Designing a nanobody against thiamine-phosphate synthase: a review of the candidates

The target was thiamine-phosphate synthase from Bacillota, possibly one domain of it; the enzyme joins two precursors to make thiamine phosphate. The binder was a nanobody, a single antibody domain that reaches its target through three loops, CDR1, CDR2 and CDR3. Structures and binding effects alike were computed with a model, and nothing here was measured.

Target sequence: MTKEEHVKHLLEDPVYAIMGNEELCLGRSNMDVAKELIAAGVTIIQYREKHKKWRAKYEETKAIAQLCHDHNVTFIMNDSTDLAIACGADGIHVGQDDAPAQIVRQLAGPDVFIGVSTNTIDEMKQALADGADYVGFGPMFPTQSKKDADEVVTPEAKAYALHYELPVVTIGGVSLENIRSLYDEGFRSFAMISAIVGQKDIKGAVEKIRQTLGC

Starting nanobody sequence: QVQLVESGGGSVQAGGSLRLSCAASGNTFRILSMGWFRQGPGKEREGVASISISGSITYYTDSVKGRFTISQDNAKNTIYLQMNSLKPEDTAMYFCAGGLIPSPKTFRREYFAYWGRGTQVTVSS

Backbone model:
């Protein structure tokens, strides 16, 4: 897949699924969660696992990346540029304390799909200048899914994000109950963890989200 | 289906003017910005002008600034390109495009999912 195809997945499918923490997935294996997401028609999956050691993550993500590629699903690695390269991820998502997008590009090459977590106007400006392909923007609502989360984005930052020059993926407290309000404001891409992979019926959860958005 | 239909192309002498129109129809709710692209003989397709869906923000490539004006009529789901002081180098097939991001400040083709078939503009010396 080309970077242009990853952009189309991001812009044409409102669902951006984040997985990797088996405790948040009702004890299911990450491979089984990935299979269920693919069966639900998800086109972008981010692997975000914070506790396993590198070798264990590598073996798991090498298999999940191959599964995603076999089904034309974009696979994004959280944080780790070296692991993303080693497992064959299509992209890398970094936060404000991780390698900046310019350095990720130098290490992983021109074709890697790079996302940057942002909260403020200045962070969004810097992500663009650093050569990011998209930004995560949040938290949109108070959330407990990510410890030590930043403060909820300001109204001024939301207004800026709605005219931002790169694709914007909203994140942080997004759920079936509030996603329509973000859509009505003009947002079109939604990263979710517990709202999707924390559900017993992942397919049903994705379908309800799409129905709520008229997709 | 989204359908974009351009009109208003033709032949004109250098220094002349033309006005292009692009009517959008179908399920346009995903369109967050609109733009004009052009492709001249032997050249790659390039961005010309773009406009946010609200109409409040416009953007132009440097070679057309001050000569071309993009505008819209939301009641008719139509955008326009007023082309003044035309030069032979403006000769191209002009395409209307619908974008999936709200910012008009980029001509990255991967952000535009909907395309018209184009209308020819020919400017003679």
């Amino acid at each position: 897949m080309t970077k242009e195809e990853h952009v189309k997945h991001l812009l044409e499918d409102p669902v951006y699924a984040i997985m990797g923490n088996e405790e948040l997935c009702l004890g299911r294996s990450n491979m089984d969660v990935a299979k269920e997401l693919i069966a639900a028609g998800v086109t972008i999956i981010q692997y975000r696992e914070k506790h396993k050691k590198w070798r264990a993550k590598y073996e798991e993500t090498k298999a999940i990346a191959q599964l995603c590629h076999d089904h034309n699903v974009t696979f994004i690695m959280n944080d780790s540029t070296d692991l993303a390269i080693a497992c064959g991820a299509d992209g890398i998502h970094v936060g404000q304390d991780d390698a900046p997008a310019q350095i990720v590009r130098q290490l992983a090459g021109p074709d890697v799909f790079i996302g940057v977590s942002t909260n403020t106007i200045d962070e969004m400006k810097q992500a663009l200048a650093d050569g990011a392909d998209y930004v995560g923007f949040g938290p949109m609502f108070p959330t407990q899914s990510k410890k030590d989360a930043d403060e909820v984005v300001t109204p001024e930052a939301k207004a800026y994000a709605l005219h931002y020059e790169l694709p914007v993926v909203t994140i942080g407290g997004v759920s079936l109950e509030n996603i329509r309000s973000l859509y009505d404001e003009g947002f079109r891409s939604f990263a979710m963890i517990s709202a999707i992979v924390g559900q017993k019926d992942i397919k049903g959860a994705v379908e309800k989200i799409r129905q709520t958005l008229g997709c | 289906q989204v359908q974009l239909v351009e009109s208003g192309g033709g032949s004109v002498q250098a220094g002349g003017s033309l006005r292009l129109s692009c009517a959008a129809s179908g399920n346009t709710f995903r369109i967050l910005s609109m733009g004009w692209f052009r492709q001249g003989p032997g050249k790659e397709r390039e961005g010309v002008a773009s406009i946010s869906i609200s109409g409040s923000i416009t953007y132009y490539t440097d070679s057309v600034k001050g000569r071309f004006t993009i505008s819209q009529d939301n009641a008719k789901n139509t955008i326009y390109l007023q082309m003044n002081s035309l030069k032979p180098e403006d000769t191209a097939m002009y395409f209307c495009a619908g974008g999936l991001i709200p910012s008009p400040k980029t001509f990255r083709r991967e952000y535009f999912a909907y395309w018209g078939r184009g209308t020819q503009v020919t400017v003679s010396s």

Both chains are numbered sequentially from their first residue. The site combined an N-terminal helix of the target, including E4, V7 and L11, with the stretch from L162 to P167 and, at one edge, R188. It offered greasy patches interrupted by charged groups.

In the starting model, CDR3 did most of the work. Binder L100 and I101 lay against target L11, I101 and Y111 against P167, and P102 against L162. Binder S103 hydrogen-bonded through its side chain to the backbone of H163, while K105 rested on E165. Binder E110 sat near target E4, acid beside acid. From the other loops, L32 (CDR1) touched R188 and I57 (CDR2) touched H163. Each candidate below was built on the incumbent, the best design up to that point.

Candidate 1 carried L32I in CDR1 and I57L in CDR2. Predicted binding after the pair was sharply reduced, and the incumbent stayed. L32 had contacted target R188 and I57 had contacted H163. The new model gave no trustworthy placement, so the fate of those contacts is unknown. Both substitutions kept a greasy side chain of similar size, and the contacts do not explain so large a drop.

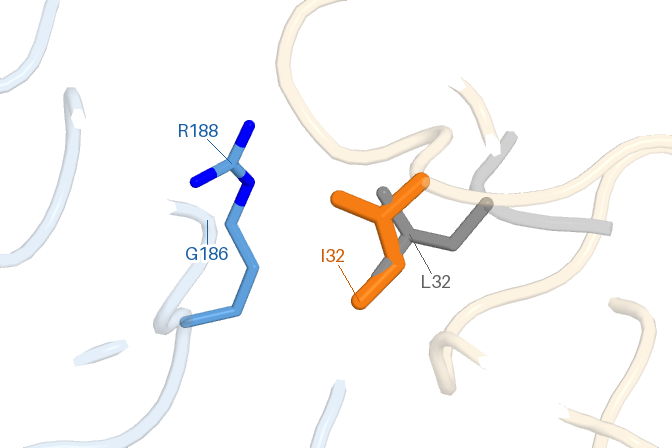
Close-up of L32I, with the old side chain gray, the new one orange, and target residues G186 and R188 blue. Throughout, dashed lines are the polar contacts of just the one model drawn; the text goes by what most predictions agree on, which may be fewer bonds.

Candidate 2 combined two CDR3 substitutions, S103G and E110Y. What they did, basically, was weaken predicted binding by a wide margin; the incumbent was kept. S103 had bonded to the H163 backbone and touched Y164, while E110 had lain against target E4 and V7. Glycine has no side chain to replace the serine's bond, which may have contributed, but the new pose was too uncertain to show it.

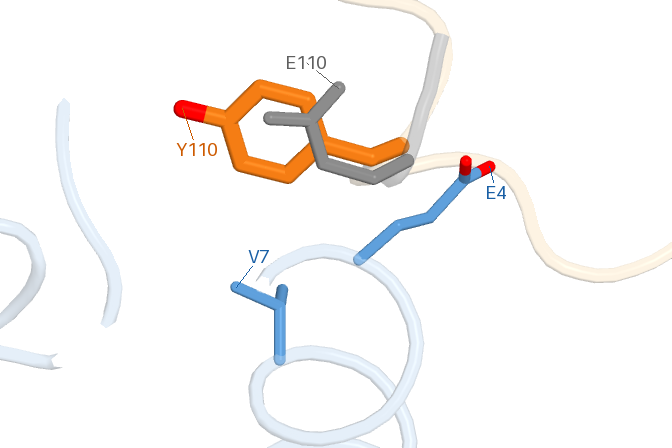
Close-up of E110Y beside target residues E4 and V7.

Candidate 3 brought I53L in CDR2 with K105Y and Y111L in CDR3. Binding was evaluated for the trio, which was predicted to help, and it became the incumbent. Position 53 touched nothing steadily before or after. Y105 moved from target E165 to H163, and L111 kept the contacts with V7 and P167. Elsewhere, S103 gained a bond to the Y164 backbone, R108 met L166, and E110 was no longer crowded by E4. Leucine plausibly suited the greasy V7–P167 patch, but no single substitution can be credited.

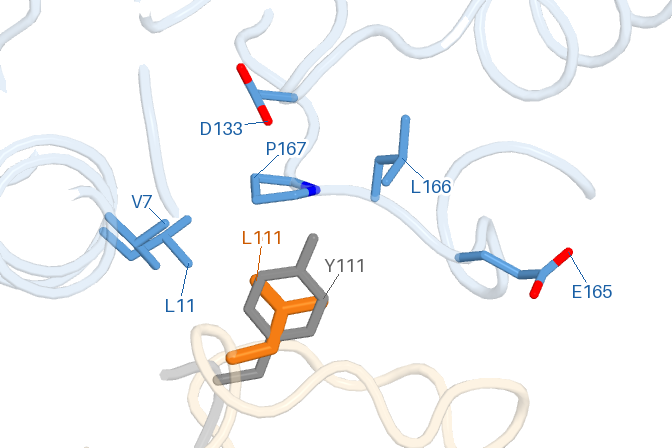
Close-up of Y111L among target residues V7, L11, D133, E165, L166 and P167.

Candidate 4 tested P104I and E110Y, both in CDR3. With them introduced, the verdict for predicted binding was impairment, and the incumbent stood. P104 had only grazed target H163, and I104 held nothing steadily. Y110 kept E4 and V7 and added K3, yet I57 lost H163. That loss may have mattered; the contacts at position 110 itself gave no reason for a decline.

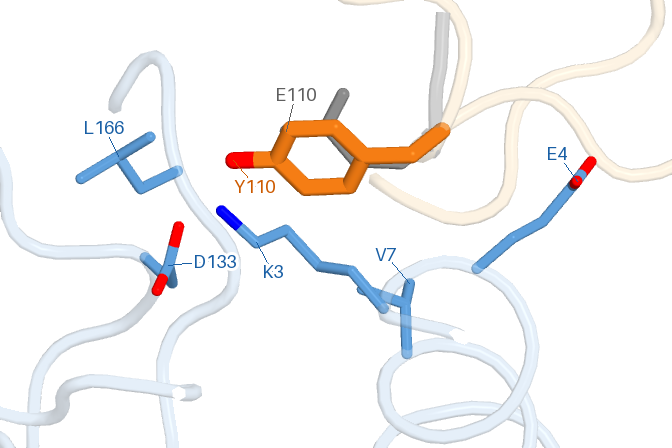
Close-up of E110Y near target residues K3, E4, V7, D133 and L166.

Candidate 5 paired S103G with A113L in CDR3. Its interface was likely far worse than the incumbent's, so it was dropped. S103 had been bonded to the backbones of H163 and Y164, and A113 had made only marginal contact with target K8 and E12. Removing the serine side chain necessarily removed its bonds, a likely part of the problem, though the model offered no reliable pose for either new residue.

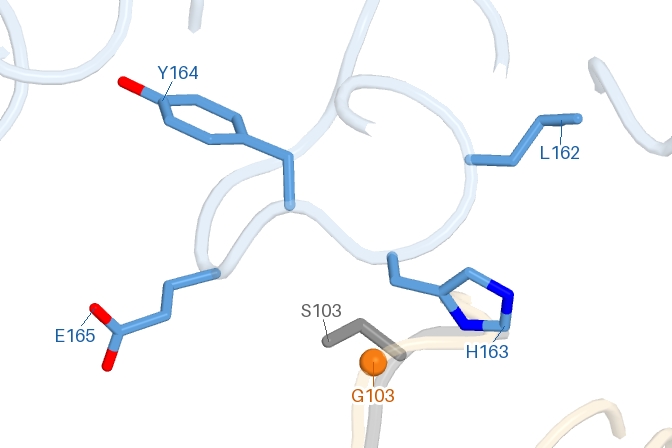
Close-up of S103G near target residues L162, H163, Y164 and E165.

Candidate 6 changed CDR1 with L32R and CDR2 with S54E. Predicted binding after the pair was improved, and it became the incumbent. L32 had rested on target R188. R32 still did, despite the two like charges, and its side chain also bonded to the G186 backbone. Position 54 had no steady contact either way. I101 exchanged L11 for E165, and Y105 left H163. The longer, polar arginine probably helped by reaching that backbone, although S54E was not tested apart from it.

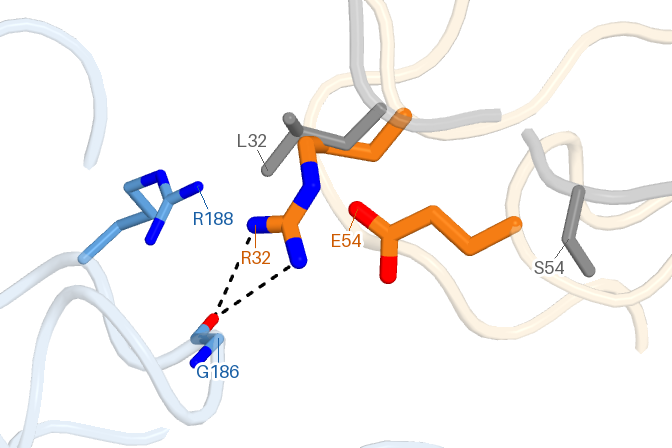
Close-up of L32R and S54E, with target residues G186 and R188.

Candidate 7 held P104I and Y105K in CDR3. What the pair did, basically, was leave predicted binding about as it was, and the incumbent was retained. Position 104 lacked a steady contact before and after, while K105 only skimmed target E165, where Y105 had packed. I101 also left E165, and S103 lost both its bond and its packing at H163. Why those losses cost so little is not evident from the contacts.

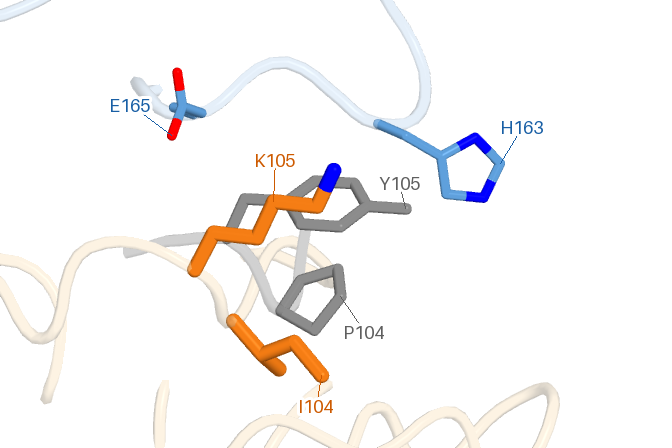
Close-up of Y105K and P104I by target residues H163 and E165.

Candidate 8 returned to S103G with A113L, now on the newer incumbent. Binding was evaluated for the pair, which was predicted to hurt, and it was not carried forward. L113 gained packing on target E4 and K8, where A113 had made slight contact with K8 and E12. G103 lost everything S103 had held at H163, L100 left K8, and I101 left E165. The missing serine side chain may have outweighed the leucine's gain.

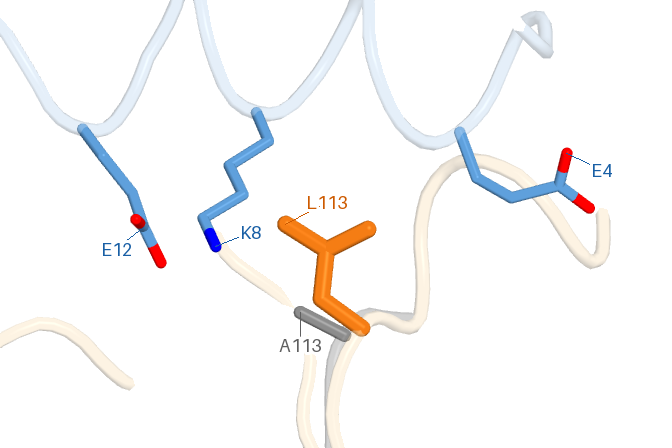
Close-up of A113L against target residues E4, K8 and E12.

Candidate 9 joined E110Y to A113L in CDR3. With both introduced, the verdict for predicted binding was improvement, and this became the incumbent. E110 had touched target K3, E4 and V7 with an unfavorable like charge near D133. Y110 kept those contacts, packed on D133 and bonded to its backbone. L113 again packed on E4 and K8, while L100 lost K8. Replacing an acid in acidic surroundings with a neutral aromatic plausibly helped, but the two substitutions were not separated.

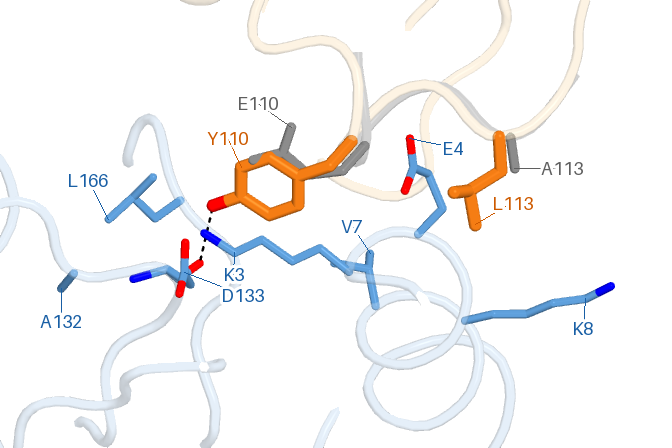
Close-up of E110Y and A113L among target residues K3, E4, V7, K8, A132, D133 and L166.

Candidate 10 placed S52R in CDR2 alongside S103G in CDR3. Its interface was likely worse than the incumbent's, which stayed. R52 gained a hydrogen bond to target H163, where S52 had touched nothing steadily. G103 kept only traces of contact around H163, and the serine's bond was gone. R30 and L100 both left E12, and R32 left R188. The new arginine evidently did not make up for these scattered losses.

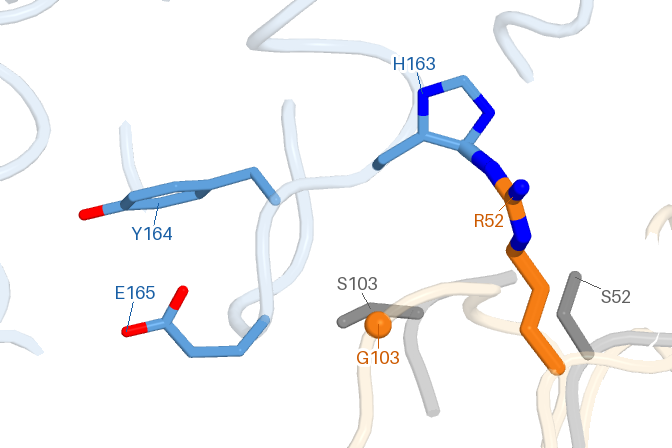
Close-up of S103G and S52R near target residues H163, Y164 and E165.

Candidate 11 made three substitutions: R30I in CDR1, and S103G and Y105E in CDR3. Predicted binding after them was strongly reduced, and the incumbent was kept. R30 had bonded to the target's E12 backbone and packed there; I30 barely reached it. G103 lost H163, and E105 put a negative charge beside E165, where Y105 had packed. That repulsion is a probable contributor, but the three effects cannot be divided.

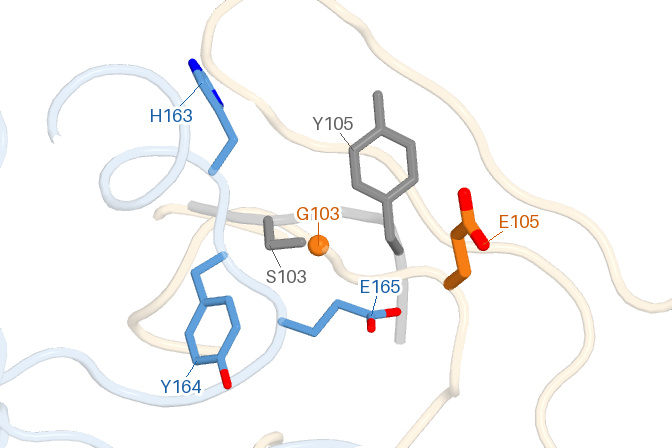
Close-up of S103G and Y105E by target residues H163, Y164 and E165.

Candidate 12 set S103G next to P104I in CDR3. What they did, basically, was lower predicted binding, so the incumbent remained. S103's bond to the H163 backbone vanished, leaving G103 with faint contact, while position 104 again had no steady partner. I101 gained target L11, but R32 lost R188. Loss of the serine side chain is the likelier cause, as the contacts show no direct role for residue 104.

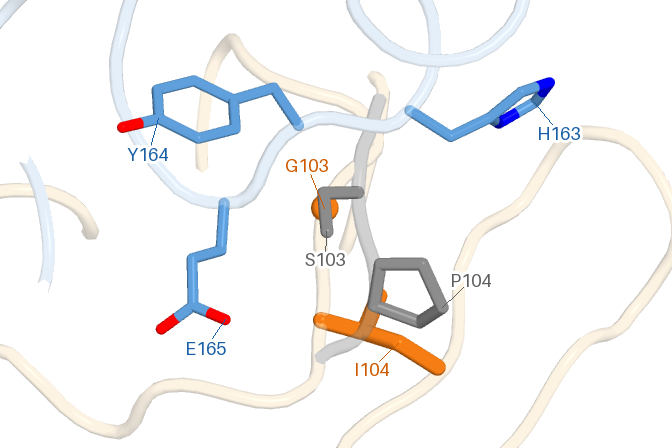
Close-up of S103G and P104I with target residues H163, Y164 and E165.

Candidate 13 tried L100Y and Y114E, both in CDR3. Binding was evaluated for the pair, which was predicted neither to help nor to hurt, and the incumbent was retained. Y100 kept L100's packing on target L11 and E12, as a large aromatic ring plausibly could. E114 lost the hydrogen bond Y114 had made to E12, and Y110 lost its packing on D133. Any offsetting gain is not obvious from the contacts.

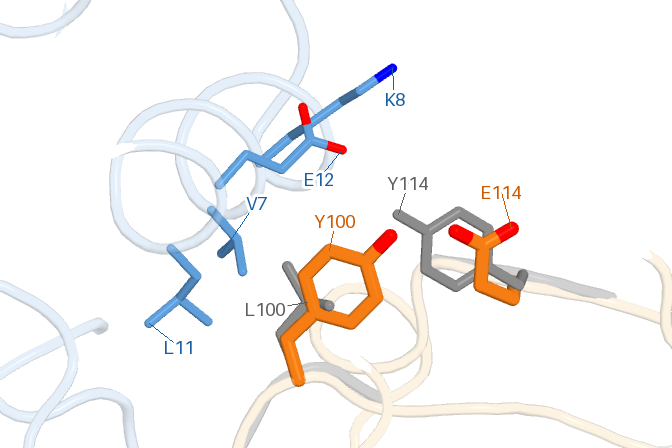
Close-up of L100Y and Y114E near target residues V7, K8, L11 and E12.

Candidate 14 put R30N in CDR1 together with T106K in CDR3. With both introduced, the verdict for predicted binding was impairment, and the incumbent stood. N30 lost R30's bond and packing at target E12, perhaps because asparagine is shorter and uncharged. T106 had only brushed E165, and K106 held nothing steadily. R32 also left R188 and S103 left H163, while Y105 gained contacts with L128 and E165 that did not compensate.

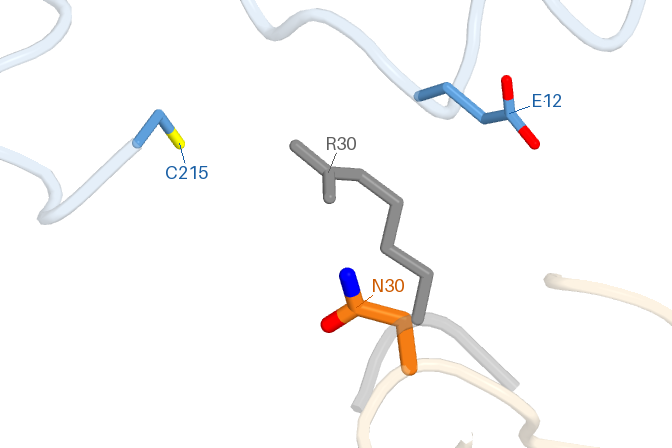
Close-up of R30N with target residues E12 and C215.

Candidate 15 combined R32Q in CDR1 with S103I and Y110R in CDR3. Its interface was likely far worse than the incumbent's, and it was rejected. R32 had held the G186 backbone, S103 the H163 backbone, and Y110 the region around target K3, E4, V7 and D133. Isoleucine cannot make the serine's side-chain bond, one plausible cost among three changes. The predicted pose was too doubtful to say more.

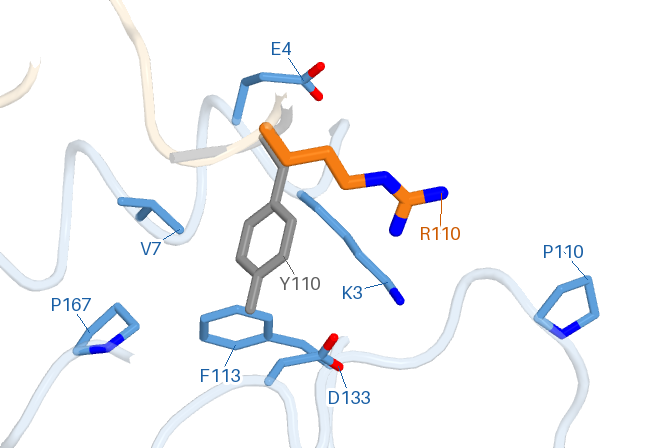
Close-up of Y110R, laid onto the earlier design's pose, with target residues K3, E4, V7, P110, F113, D133 and P167.

Candidate 16 contained I57S in CDR2 and L100N in CDR3. Predicted binding after the pair was greatly reduced, and the incumbent stayed. I57 had made only slight contact with target H163, and S57 made none that lasted. N100 still touched L11 but lost E12, and L113 lost E4. Small, polar asparagine was probably a poorer match for greasy L11 than leucine.

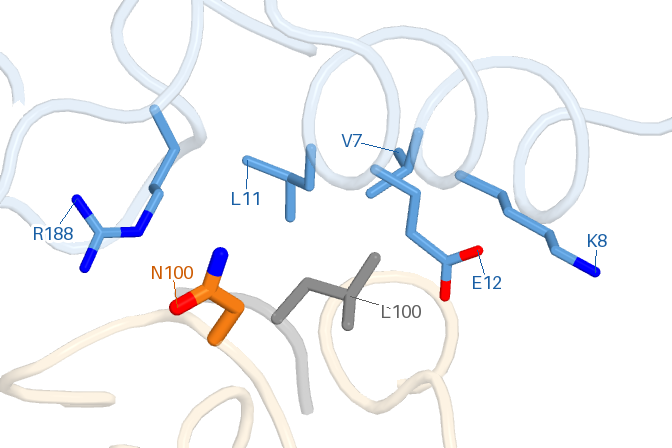
Close-up of L100N near target residues V7, K8, L11, E12 and R188.

Candidate 17 took R32S in CDR1, E54N in CDR2 and I101Y in CDR3. What the trio did, basically, was cut predicted binding heavily, leaving the incumbent in place. R32 had bonded to the G186 backbone, I101 had packed on target L166 and P167, and E54 had no steady contact. Serine is probably too short to replace arginine's reach, but without a dependable pose the damage cannot be assigned.

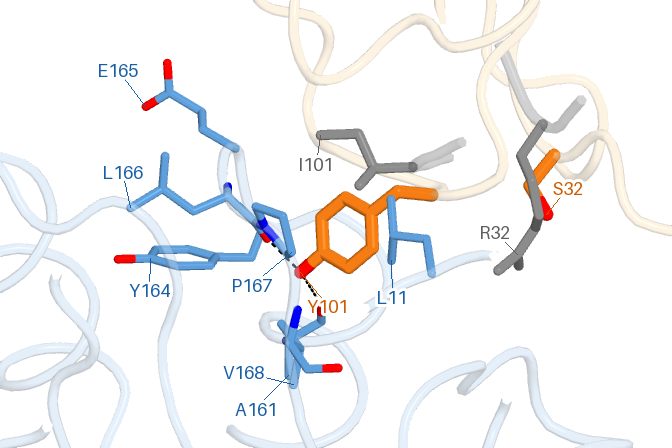
Close-up of I101Y and R32S with target residues L11, A161, Y164, E165, L166, P167 and V168.

Candidate 18 introduced Y110R and L113F in CDR3. Binding was evaluated for the pair, which was predicted to do severe harm, and the incumbent was kept. R110 formed a salt bridge with target E4 but lost V7 and D133 and sat near K3, charge against like charge. F113 kept E4 and K8 and added V7, while L111 lost V7. Repulsion from K3 may have contributed, though the contacts do not fully account for the size of the drop.

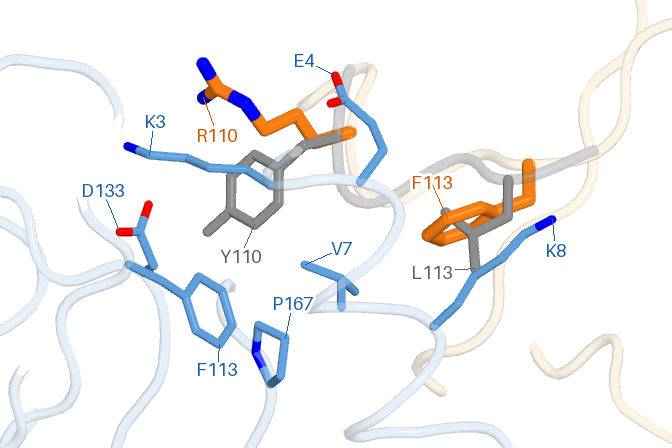
Close-up of Y110R and L113F among target residues K3, E4, V7, K8, F113, D133 and P167.

The best design overall was therefore candidate 9, with I53L, K105Y, Y111L, L32R, S54E, E110Y and A113L accumulated from the start. Its binding was predicted to be far better than the starting design's, with a confidently modelled interface.

Final nanobody sequence: QVQLVESGGGSVQAGGSLRLSCAASGNTFRIRSMGWFRQGPGKEREGVASISLEGSITYYTDSVKGRFTISQDNAKNTIYLQMNSLKPEDTAMYFCAGGLIPSPYTFRRYLFLYWGRGTQVTVSS

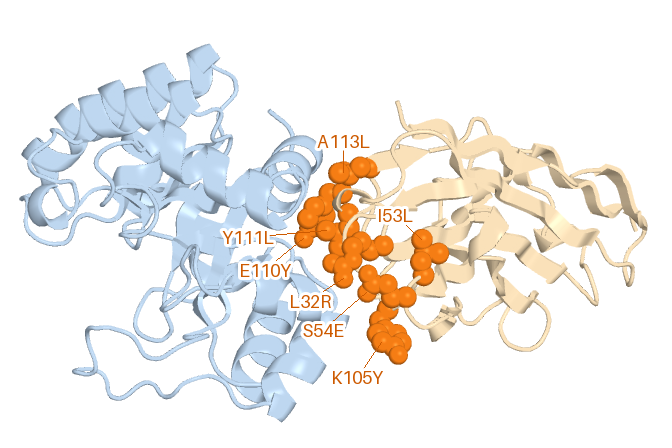
The whole final complex, with the target pale blue, the binder pale orange, and the side chains that differ from the start shown as orange spheres.

What this target wants, according to the predictions, is a CDR3 that is greasy where the target is greasy and polar where backbone is exposed. Leucine at 100 and 111 and isoleucine at 101 suit the surfaces around target L11, V7, L166 and P167. Tyrosine at 100 was tolerated alongside Y114E, whereas asparagine appeared in a badly failing pair.

Position 103 favors serine, whose side chain can bond to the H163 backbone. Every candidate with glycine or isoleucine there was predicted to be worse, always with other changes present. Yet candidate 7 lost that bond without a clear penalty, so the bond alone may not be decisive.

At 110, neutral, aromatic tyrosine is favored between target K3, E4 and D133, although it succeeded only alongside A113L. Arginine there accompanied two large losses. Leucine at 113 adds contact with E4 and K8, but did not rescue S103G. Near target E165, tyrosine at 105 looks sound and lysine was tolerated, while an added acid is best avoided.

In CDR1, long arginines suit positions 30 and 32, reaching the backbones of target E12 and G186. Shorter or uncharged replacements at either site came only in candidates predicted to be worse. Positions 53, 54 and 104 showed little or no steady contact, so they offer weak grounds for design. Since nearly every verdict covers a combination, testing these substitutions singly would be the most useful next step.